# Mutating an antibody Fv against ParB

The target is the bacterial chromosome partitioning protein ParB.

Target sequence: MSDIDSKKADKAKKKGSPLTLQLTLGPKDASRLHSLHLDATITFDDMSIPKGVLIKAALIALQEMEPSKRADIVARVIAESGR

Starting Fv, with each chain numbered sequentially: VH: QVQLQESGAELVRPGASVKLSCKASGYTFPLARFNWVKQRPGQGLEWIGNIGPEDGDTNYNQKFKDKATLTVDKSSNTAYIQLSSPTSEDSAVYYCTRREGVIDYWGQGTTLTVSA VL: DIQLTQSPALMSASPGEKVTMTCSASSSLEVIYWYQQKPRSSPKPWIYLTSKLASGVPARFSGSGSGTSYSLTISSMEAEDAATYYCQQVLHSPKTFGGGTKLELK

Computed backbone of the complex, before any changes:
């Protein structure tokens, strides 16, 4: 394996490592998460869905949005709670 | 249109294991769980448990954990309930239910009679 | 387990009368569901998410409540409304039903 291929393999192996984040949600965002989680629990008929599933779903939704819509939502968050 | 087709009525002797089935069709949401509900004659409704149609993940009412075993055949979209060591207290109508959107739809029920 | 207590267990109403039945929960709930069951038939979805009518349910039916106290109301009794009505909670394991209210035509 060449030195270049070995570096690419090392980068690919490290790519996709788990990321742990810790967030404190203010009352408004906590209420949004509760409401979305309740909706999902009802829709799936699944009382064991973790709230983290809703966070991952939100990341997918943001990634799939048109860039201008995504920017509008980011700006809305900044305006509501600061950076 | 959503449908749940349950198996036909069963007459069994005490102790003879029995397996009831419920086939779903017309559902637009593939992950909605199958639920089983028991109704004894002249009595109310009891939730037995449910099962995920894709992963077979189960949630049981503790009251029924040692009586009922829920399984699912993903390829035929069919759920099963197996009742171990039936007694006369297991004589009931067994319903399957499944959610479409926000509404739970019910099968016609399977009457199980356990003859003494 | 969350216990649902329906009251009354049995009631009668003449055509045109207003009917109200209740479902009380042992702990606070988010939503409640109602089902109508006639003899030799499976329960039918009737009211979902506390107050919304299932498809085909006559507008004379309504649902309300929050917390531990919920009700189903028929503004004007019709003969076809004679049935047993069950409430259910679906968000707390195990799911539980009320004992039912049997509504008879007087």
């Amino acid at each position: 394996m060449s030195d270049i291929d070995s570096k690419k393999a090392d980068k690919a192996k490290k790519k996709g490592s788990p990321l742990t984040l810790q967030l404190t949600l203010g009352p408004k965002d906590a209420s949004r998460l509760h409401s979305l989680h309740l909706d999902a629990t009802i829709t799936f008929d699944d009382m064991s869905i973790p709230k983290g599933v809703l966070i991952k779903a939100a990341l997918i939704a943001l990634q799939e949005m048109e860039p201008s819509k995504r920017a509008d939502i980011v700006a809305r968050v900044i305006a509501e709670s600061g950076r | 249109q959503v449908q749940l087709q349950e198996s036909g009525a069963e007459l069994v002797r005490p102790g003879a294991s029995v397996k009831l089935s419920c086939k779903a069709s017309g559902y637009t949401f593939p992950l909605a769980r199958f639920n089983w509900v028991k109704q004894r004659p002249g009595q109310g409704l009891e939730w037995i448990g449910n099962i995920g149609p894709e992963d077979g993940d189960t949630n049981y009412n503790q009251k029924f954990k040692d009586k009922a075993t829920l399984t699912v055949d993903k390829s035929s979209n069919t759920a099963y309930i197996q009742l171990s060591s039936p007694t006369s207290e297991d004589s009931a109508v067994y319903y399957c239910t499944r959610r479409e959107g926000v509404i739970d739809y019910w099968g016609q029920g399977t009457t199980l009679t356990v003859s003494a | 387990d969350i216990q649902l207590t329906q009251s009354p267990a049995l009631m009668s109403a003449s055509p045109g009368e207003k009917v109200t039945m209740t479902c009380s929960a042992s702990s606070s709930l988010e939503v409640i569901y109602w089902y109508q069951q006639k003899p030799r038939s499976s329960p039918k979805p009737w009211i979902y998410l506390t107050s919304k009518l299932a498809s085909g349910v006559p507008a004379r039916f309504s649902g309300s409540g929050s917390g531990t106290s919920y009700s189903l109301t028929i503004s004007s009794m019709e003969a076809e409304d004679a049935a047993t009505y069950y409430c259910q909670q679906v968000l707390h394991s195990p799911k539980t039903f009320g004992g039912g209210t049997k509504l008879e035509l007087k």

Every structure and outcome here is a computed prediction, and none comes from a binding measurement.

## Round 1: heavy A32I

The starting design is the first reference, the design a mutant must beat to be carried forward. Its heavy Ala32, in CDR-H1, only grazes target Phe44 and here becomes isoleucine. Predicted binding is essentially unchanged, so alanine stays.

Heavy Ile32 rests against target Phe44, and light Leu49 reaches target Ile42, but heavy Phe29 and Leu31 lose their hold on Phe44. The larger side chain seems to trade one hydrophobic contact for another.

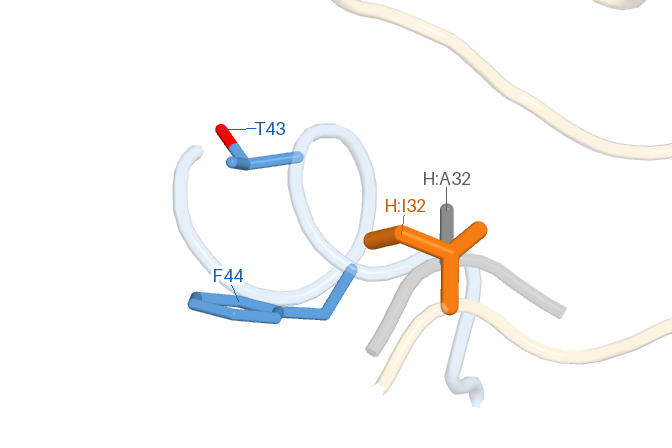
Heavy A32I beside target Thr43 and Phe44, with the old side chain in gray, the new one in orange and target residues in blue. Throughout, dashed lines are the polar contacts of just the one model drawn; a bond that most other predictions lack is treated as absent in the text.

## Round 2: heavy A32E

The same heavy Ala32, at the edge of target Phe44, now becomes glutamate. This is predicted to weaken binding greatly, and the mutation is dropped.

The complex cannot be modelled reliably, so there are no new contacts to inspect. Plausibly, a carboxylate is unwelcome beside an aromatic ring and near the target's acidic Asp45 and Asp46.

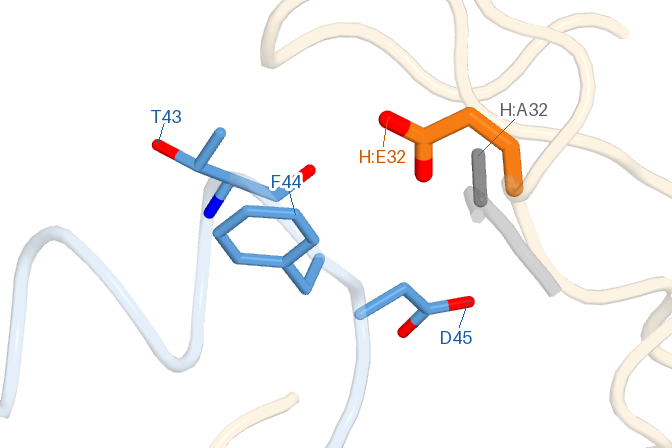
Heavy A32E with target Thr43, Phe44 and Asp45.

## Round 3: heavy R33H / light E30L

Heavy Arg33 lies against target Asp45 and Asp46, forming a salt bridge with the latter, while light Glu30 touches target Leu38. Changing them to histidine and leucine, respectively, gives a poorer predicted binder, and the reference stands.

No dependable binding pose emerges. Histidine is shorter than arginine and mostly neutral, so it probably suits the aspartates less well, although the light-chain mutation may share the blame.

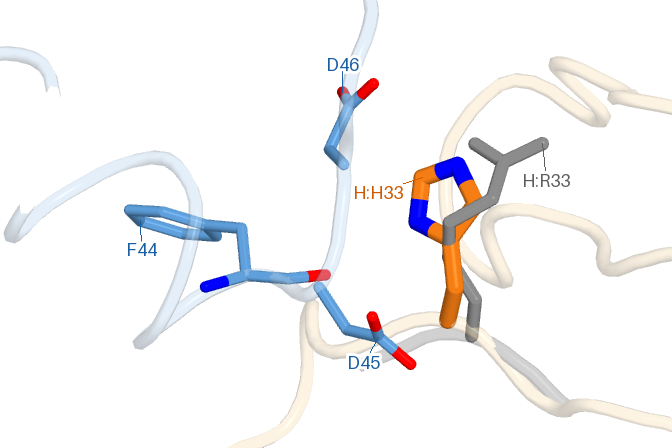
Heavy R33H with target Phe44, Asp45 and Asp46.

## Round 4: heavy N50R / light V90L

Heavy Asn50 in CDR-H2, which brushes target Asp45, becomes arginine. Light Val90 in CDR-L3, which brushes target Met47, becomes leucine. The pair leaves predicted binding about level and is not kept.

Heavy Arg50 forms a salt bridge with target Asp45 and hydrogen-bonds to its backbone, and light Leu90 meets target Ile42. Among other shifts, heavy Arg33 gains a bond to the Asp45 backbone but loses its salt bridge to target Asp46. The gains and losses may simply cancel.

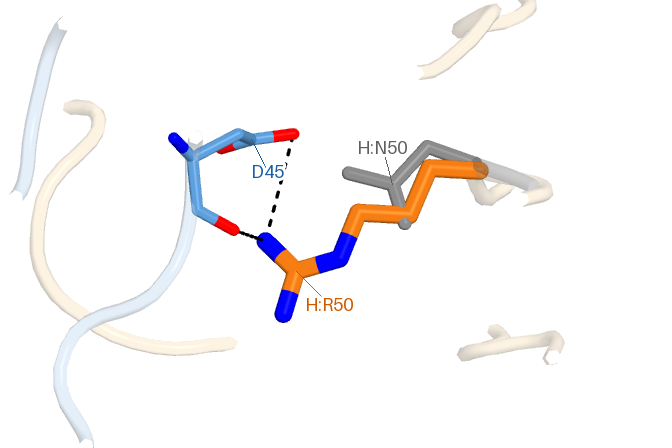
Heavy N50R near target Asp45, with the old binder superimposed on the new pose.

## Round 5: heavy R99P / light S93T

Heavy Arg99 in CDR-H3 hydrogen-bonds to the backbone of target Ile42 and pairs with the charge of target Asp45. Light Ser93 sits against target Met47. With proline and threonine in their respective places, binding is predicted to weaken, so both mutations are discarded.

Heavy Pro99 only skims the target, light Thr93 has no lasting contact, and the bridge from heavy Arg33 to target Asp46 disappears. New contacts, including a backbone hydrogen bond from heavy Gly101 to target Thr43, do not compensate. Losing arginine's reach and hydrogen-bond donors is a likely cause, but neither mutation is tested alone.

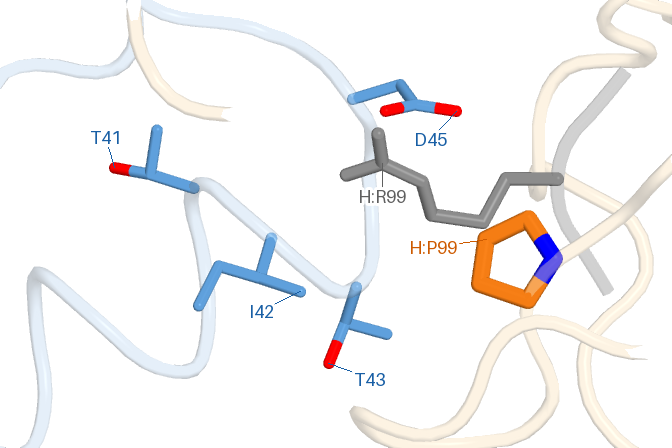
Heavy R99P with target Thr41, Ile42, Thr43 and Asp45.

## Round 6: light H92F

Light His92, in marginal contact with target Met47, becomes phenylalanine. The mutant is neither a better nor a poorer predicted binder, and histidine remains.

The new ring is just as peripheral, though light Glu30 gains a hydrogen bond to target His34. Extra hydrophobicity probably offers little where a side chain hardly reaches the target.

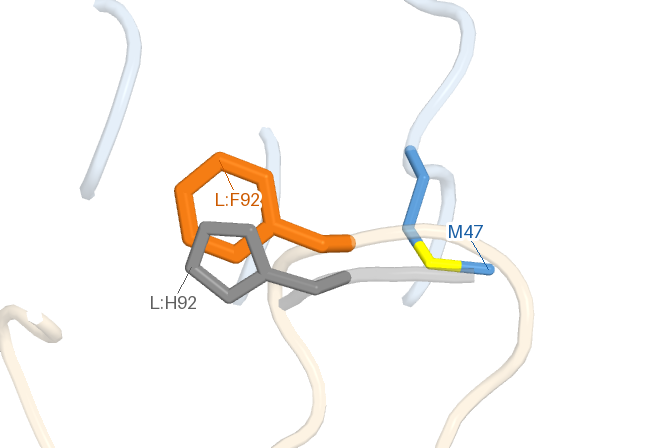
Light H92F with target Met47.

## Round 7: heavy R33V

Valine replaces heavy Arg33, the neighbor of target Asp45 and salt-bridge partner of Asp46. The result is a far poorer predicted binder, and arginine is retained.

The pose is too uncertain to interpret, but this single mutation ties the loss to position 33. Together with round 3, it suggests that this acidic stretch of the target favors a long, positively charged hydrogen-bond donor.

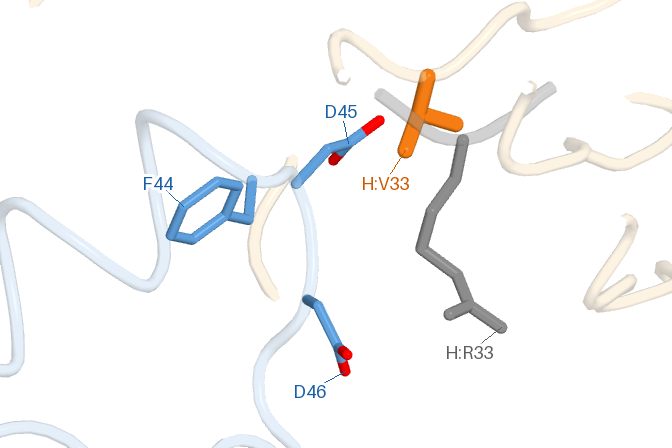
Heavy R33V with target Phe44, Asp45 and Asp46.

## Round 8: heavy F29L / heavy V102L

Heavy Phe29 leans on target Thr43 and Phe44, and heavy Val102 on target Ile42. Turning both into leucine makes no appreciable difference to predicted binding, so the reference is unchanged.

Heavy Leu29 keeps only a glancing contact with target Thr43, whereas heavy Leu102 spans target Asp39 and Ile42. Heavy Arg33 and Asn50 gain hydrogen bonds to the target backbone. A level result like this could mean two neutral mutations or two opposing ones.

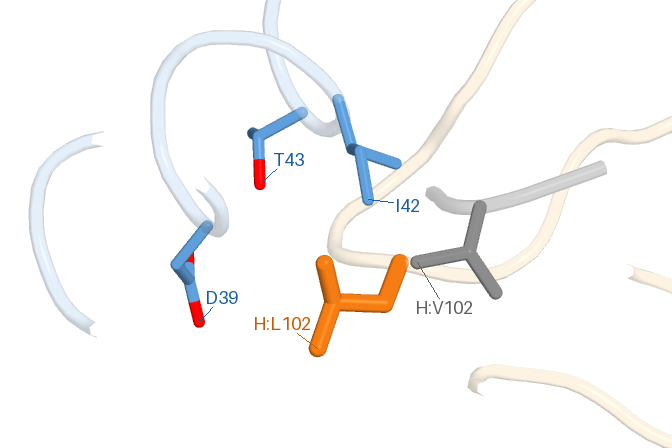
Heavy V102L with target Asp39, Ile42 and Thr43.

## Round 9: heavy N50L / light A54V

Heavy Asn50, on the fringe of target Asp45, becomes leucine. Light Ala54 in CDR-L2, which has no regular target contact, becomes valine. The pair is predicted to strengthen binding, and this design becomes the reference.

Heavy Leu50 settles against target Asp45, while light Val54 stays out of contact. Heavy Arg33 gains a hydrogen bond to the Asp45 backbone, and heavy Arg99 shifts its packing from Asp45 to target Ile42 and Thr43. Heavy Asp104 also no longer sits near the like charge of Asp45.

A snugger fit with less repulsion may explain the gain. Location makes heavy Leu50 the likelier contributor, but its effect is not separated from that of light Val54.

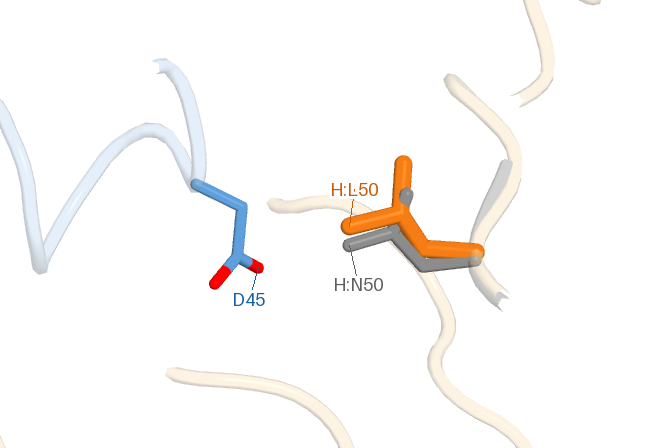
Heavy N50L near target Asp45, with the old binder superimposed on the new pose.

## Round 10: light I32M

Light Ile32 in CDR-L1 makes no persistent contact with the target and is changed to methionine. Predicted binding holds steady, and the mutation is not adopted.

Methionine does not engage the target either, and the other contacts are unaltered, as might be expected of a conservative swap outside the interface.

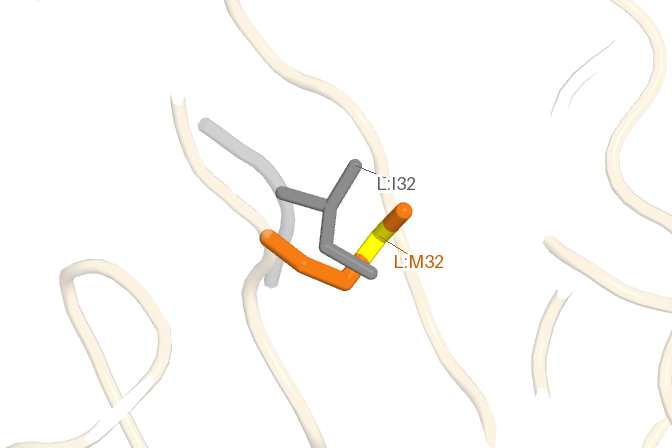
Light I32M, with no target residue near enough to be drawn.

## Round 11: heavy G101Y

In the current reference, the backbone of heavy Gly101 hydrogen-bonds to target Thr43. Putting tyrosine here is predicted to weaken binding, so glycine stays.

Heavy Tyr101 merely grazes target Ile42 and Thr43, and the hydrogen bond is gone. Despite some gains elsewhere, heavy Leu50, Arg99 and Val102 lose packing with target Asp45, Thr43 and Asp39, respectively. A side chain may keep CDR-H3 from taking the shape or making the close approach that glycine allows.

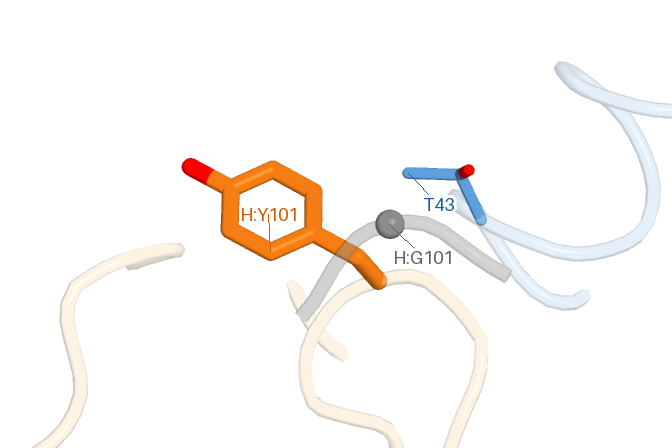
Heavy G101Y with target Thr43.

## Round 12: heavy G101D / light L91P

Aspartate replaces heavy Gly101, the partner of target Thr43, and proline replaces light Leu91, which nestles against target Leu38 and Ile42. This design is a much poorer predicted binder and is set aside.

The backbone bond to target Thr43 again disappears, and light Pro91 keeps target Leu38 but loses Ile42. Heavy Arg33 and Leu50 also give up contacts with target Asp45. Disturbing both CDR3 loops at once may account for the size of the drop, though each mutation's share is unknown.

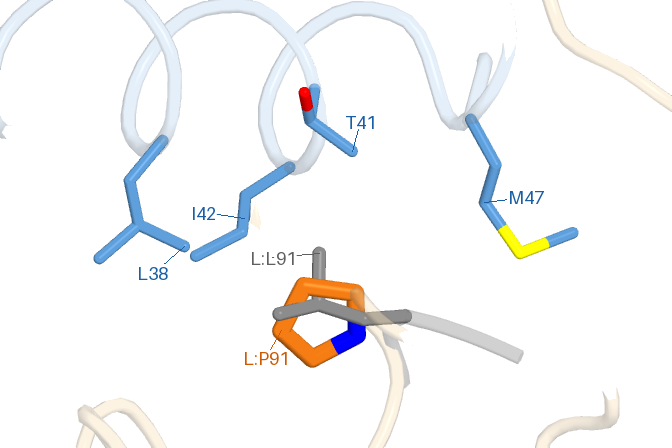
Light L91P with target Leu38, Thr41, Ile42 and Met47.

## Round 13: heavy G101E

Heavy Gly101, with its backbone bond to target Thr43, now becomes glutamate. Binding is predicted to weaken, and the reference holds.

Heavy Glu101 finds no stable contact, and the rest of the interface is unchanged. Since an aromatic and an acidic side chain each cost the same hydrogen bond, the common problem is probably the loss of glycine's small size or backbone freedom.

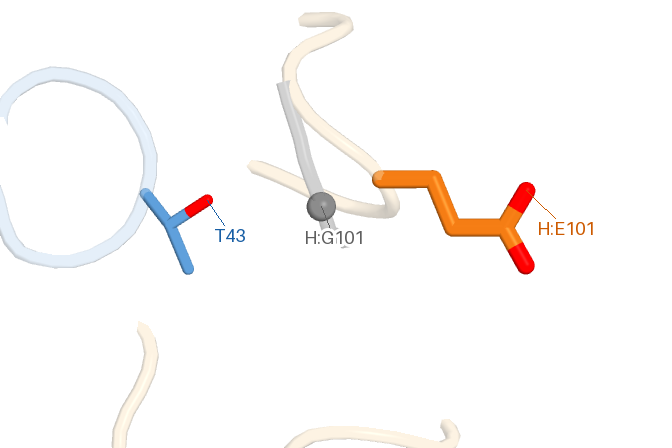
Heavy G101E with target Thr43.

## Round 14: heavy G101P / light L91Q

Heavy Gly101, bonded to target Thr43, becomes proline, while light Leu91, against target Leu38 and Ile42, becomes glutamine. The combination yields a poorer predicted binder, and neither mutation goes forward.

Heavy Pro101 has only faint contact with target Thr43, as does light Gln91 with target Leu38 and Met47. Target Ile42 also loses heavy Val102 and light Tyr33. Proline restricts the backbone and lacks an amide hydrogen, and polar glutamine is a poor match for a hydrophobic patch, so either could contribute.

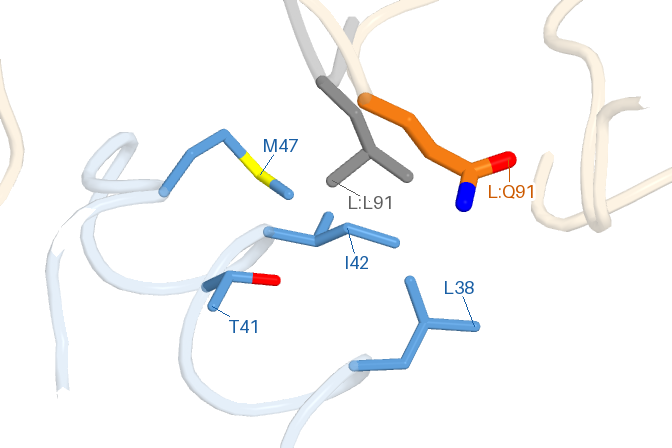
Light L91Q with target Leu38, Thr41, Ile42 and Met47.

## Round 15: heavy F29L

Heavy Phe29, which contacts target Thr43 and Phe44, becomes leucine, this time on its own. The mutant is a better predicted binder and takes over as the reference.

Heavy Leu29 lies against target Phe44. Heavy Arg33 moves its hydrogen bond from the backbone of target Asp45 to that of Phe44, and heavy Arg99 loses its salt bridge to Asp45. The smaller side chain may let CDR-H1 sit more comfortably, though the contacts do not clearly explain the gain.

In round 8, the same mutation brought no net benefit. That design also had heavy V102L and lacked the round 9 pair, so its surroundings appear to matter.

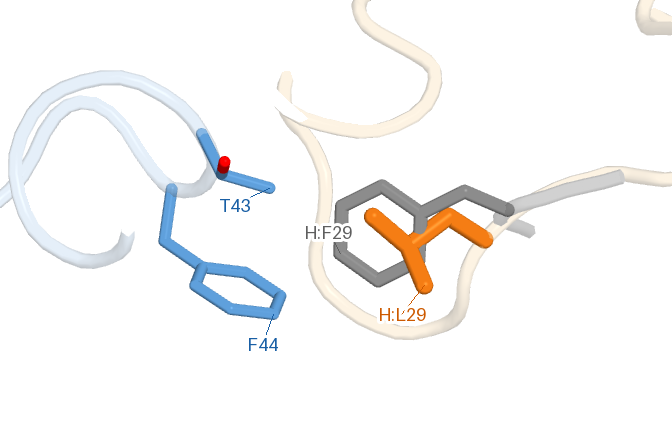
Heavy F29L with target Thr43 and Phe44.

## Round 16: heavy L29P / heavy P30S

Heavy Leu29, resting on target Phe44, becomes proline, and heavy Pro30, which just reaches that ring, becomes serine. Predicted binding is about the same, so the reference is kept.

Heavy Pro29 maintains the contact with target Phe44, while heavy Ser30 makes no consistent contact. A compact nonpolar residue seems sufficient at position 29, at least alongside this serine.

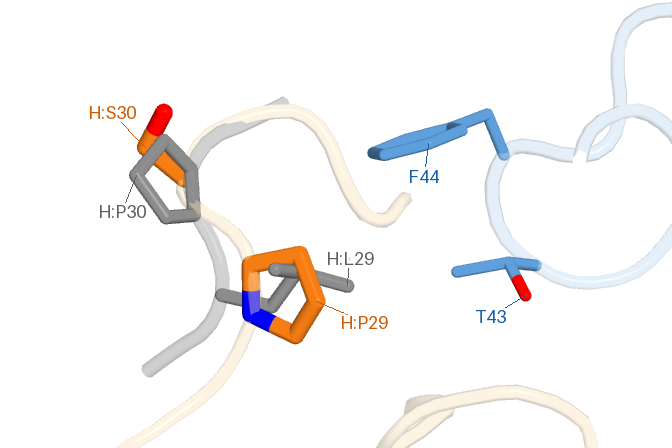
Heavy L29P / heavy P30S with target Thr43 and Phe44.

## The final design

The best design overall comes from round 15 and carries heavy F29L / heavy N50L / light A54V. It is a far better predicted binder than the starting Fv, and its interface is modelled with moderate confidence.

Final sequence: VH: QVQLQESGAELVRPGASVKLSCKASGYTLPLARFNWVKQRPGQGLEWIGLIGPEDGDTNYNQKFKDKATLTVDKSSNTAYIQLSSPTSEDSAVYYCTRREGVIDYWGQGTTLTVSA VL: DIQLTQSPALMSASPGEKVTMTCSASSSLEVIYWYQQKPRSSPKPWIYLTSKLVSGVPARFSGSGSGTSYSLTISSMEAEDAATYYCQQVLHSPKTFGGGTKLELK

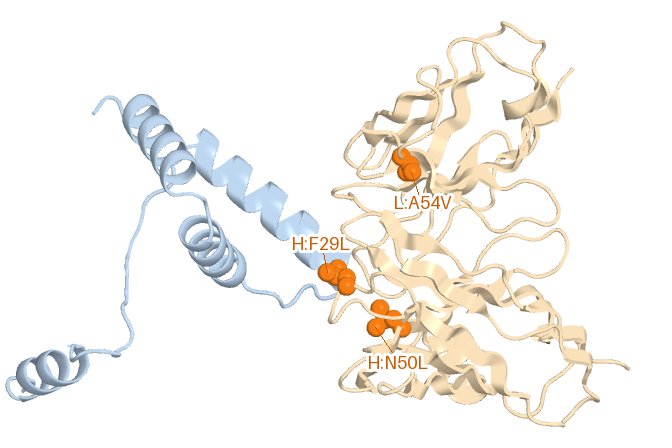
The whole final complex, with the target in pale blue, the binder in pale orange and the side chains that differ from the start as orange spheres.

## What ParB wants from a binder

The predictions favor a binder that covers the hydrophobic residues of a helical stretch, target Leu38, Ile42 and Phe44, and offers polar partners to Asp45 and Asp46 in the loop that follows.

On the helix, aliphatic side chains do much of the work. Heavy Leu29 and Leu31 meet target Phe44, with leucine preferred to phenylalanine at position 29 in the final background. Heavy Val102 and light Val90 and Leu91 gather around target Ile42, and Leu91 also reaches target Leu38 and Met47. Hydrogen bonds join heavy Arg99 to the target Ile42 backbone, heavy Gly101 to target Thr43, and light Glu30 to target His34.

At the acidic loop, the predictions favor keeping heavy Arg33, which pairs with target Asp46 and bonds to the Phe44 backbone. Target Asp45 takes a hydrogen bond from heavy Asn35, a salt bridge from light Lys95 and packing from heavy Leu50, which arrives together with light Val54. More positive charge is not automatically better, since the design with heavy Arg50 shows no predicted gain.

The changes to avoid are replacing heavy Gly101, exchanging heavy Arg33 for a short neutral residue, and placing glutamate at heavy position 32. Proline at heavy 99 and proline or glutamine at light 91 also look unfavorable, although that evidence comes only from paired mutations.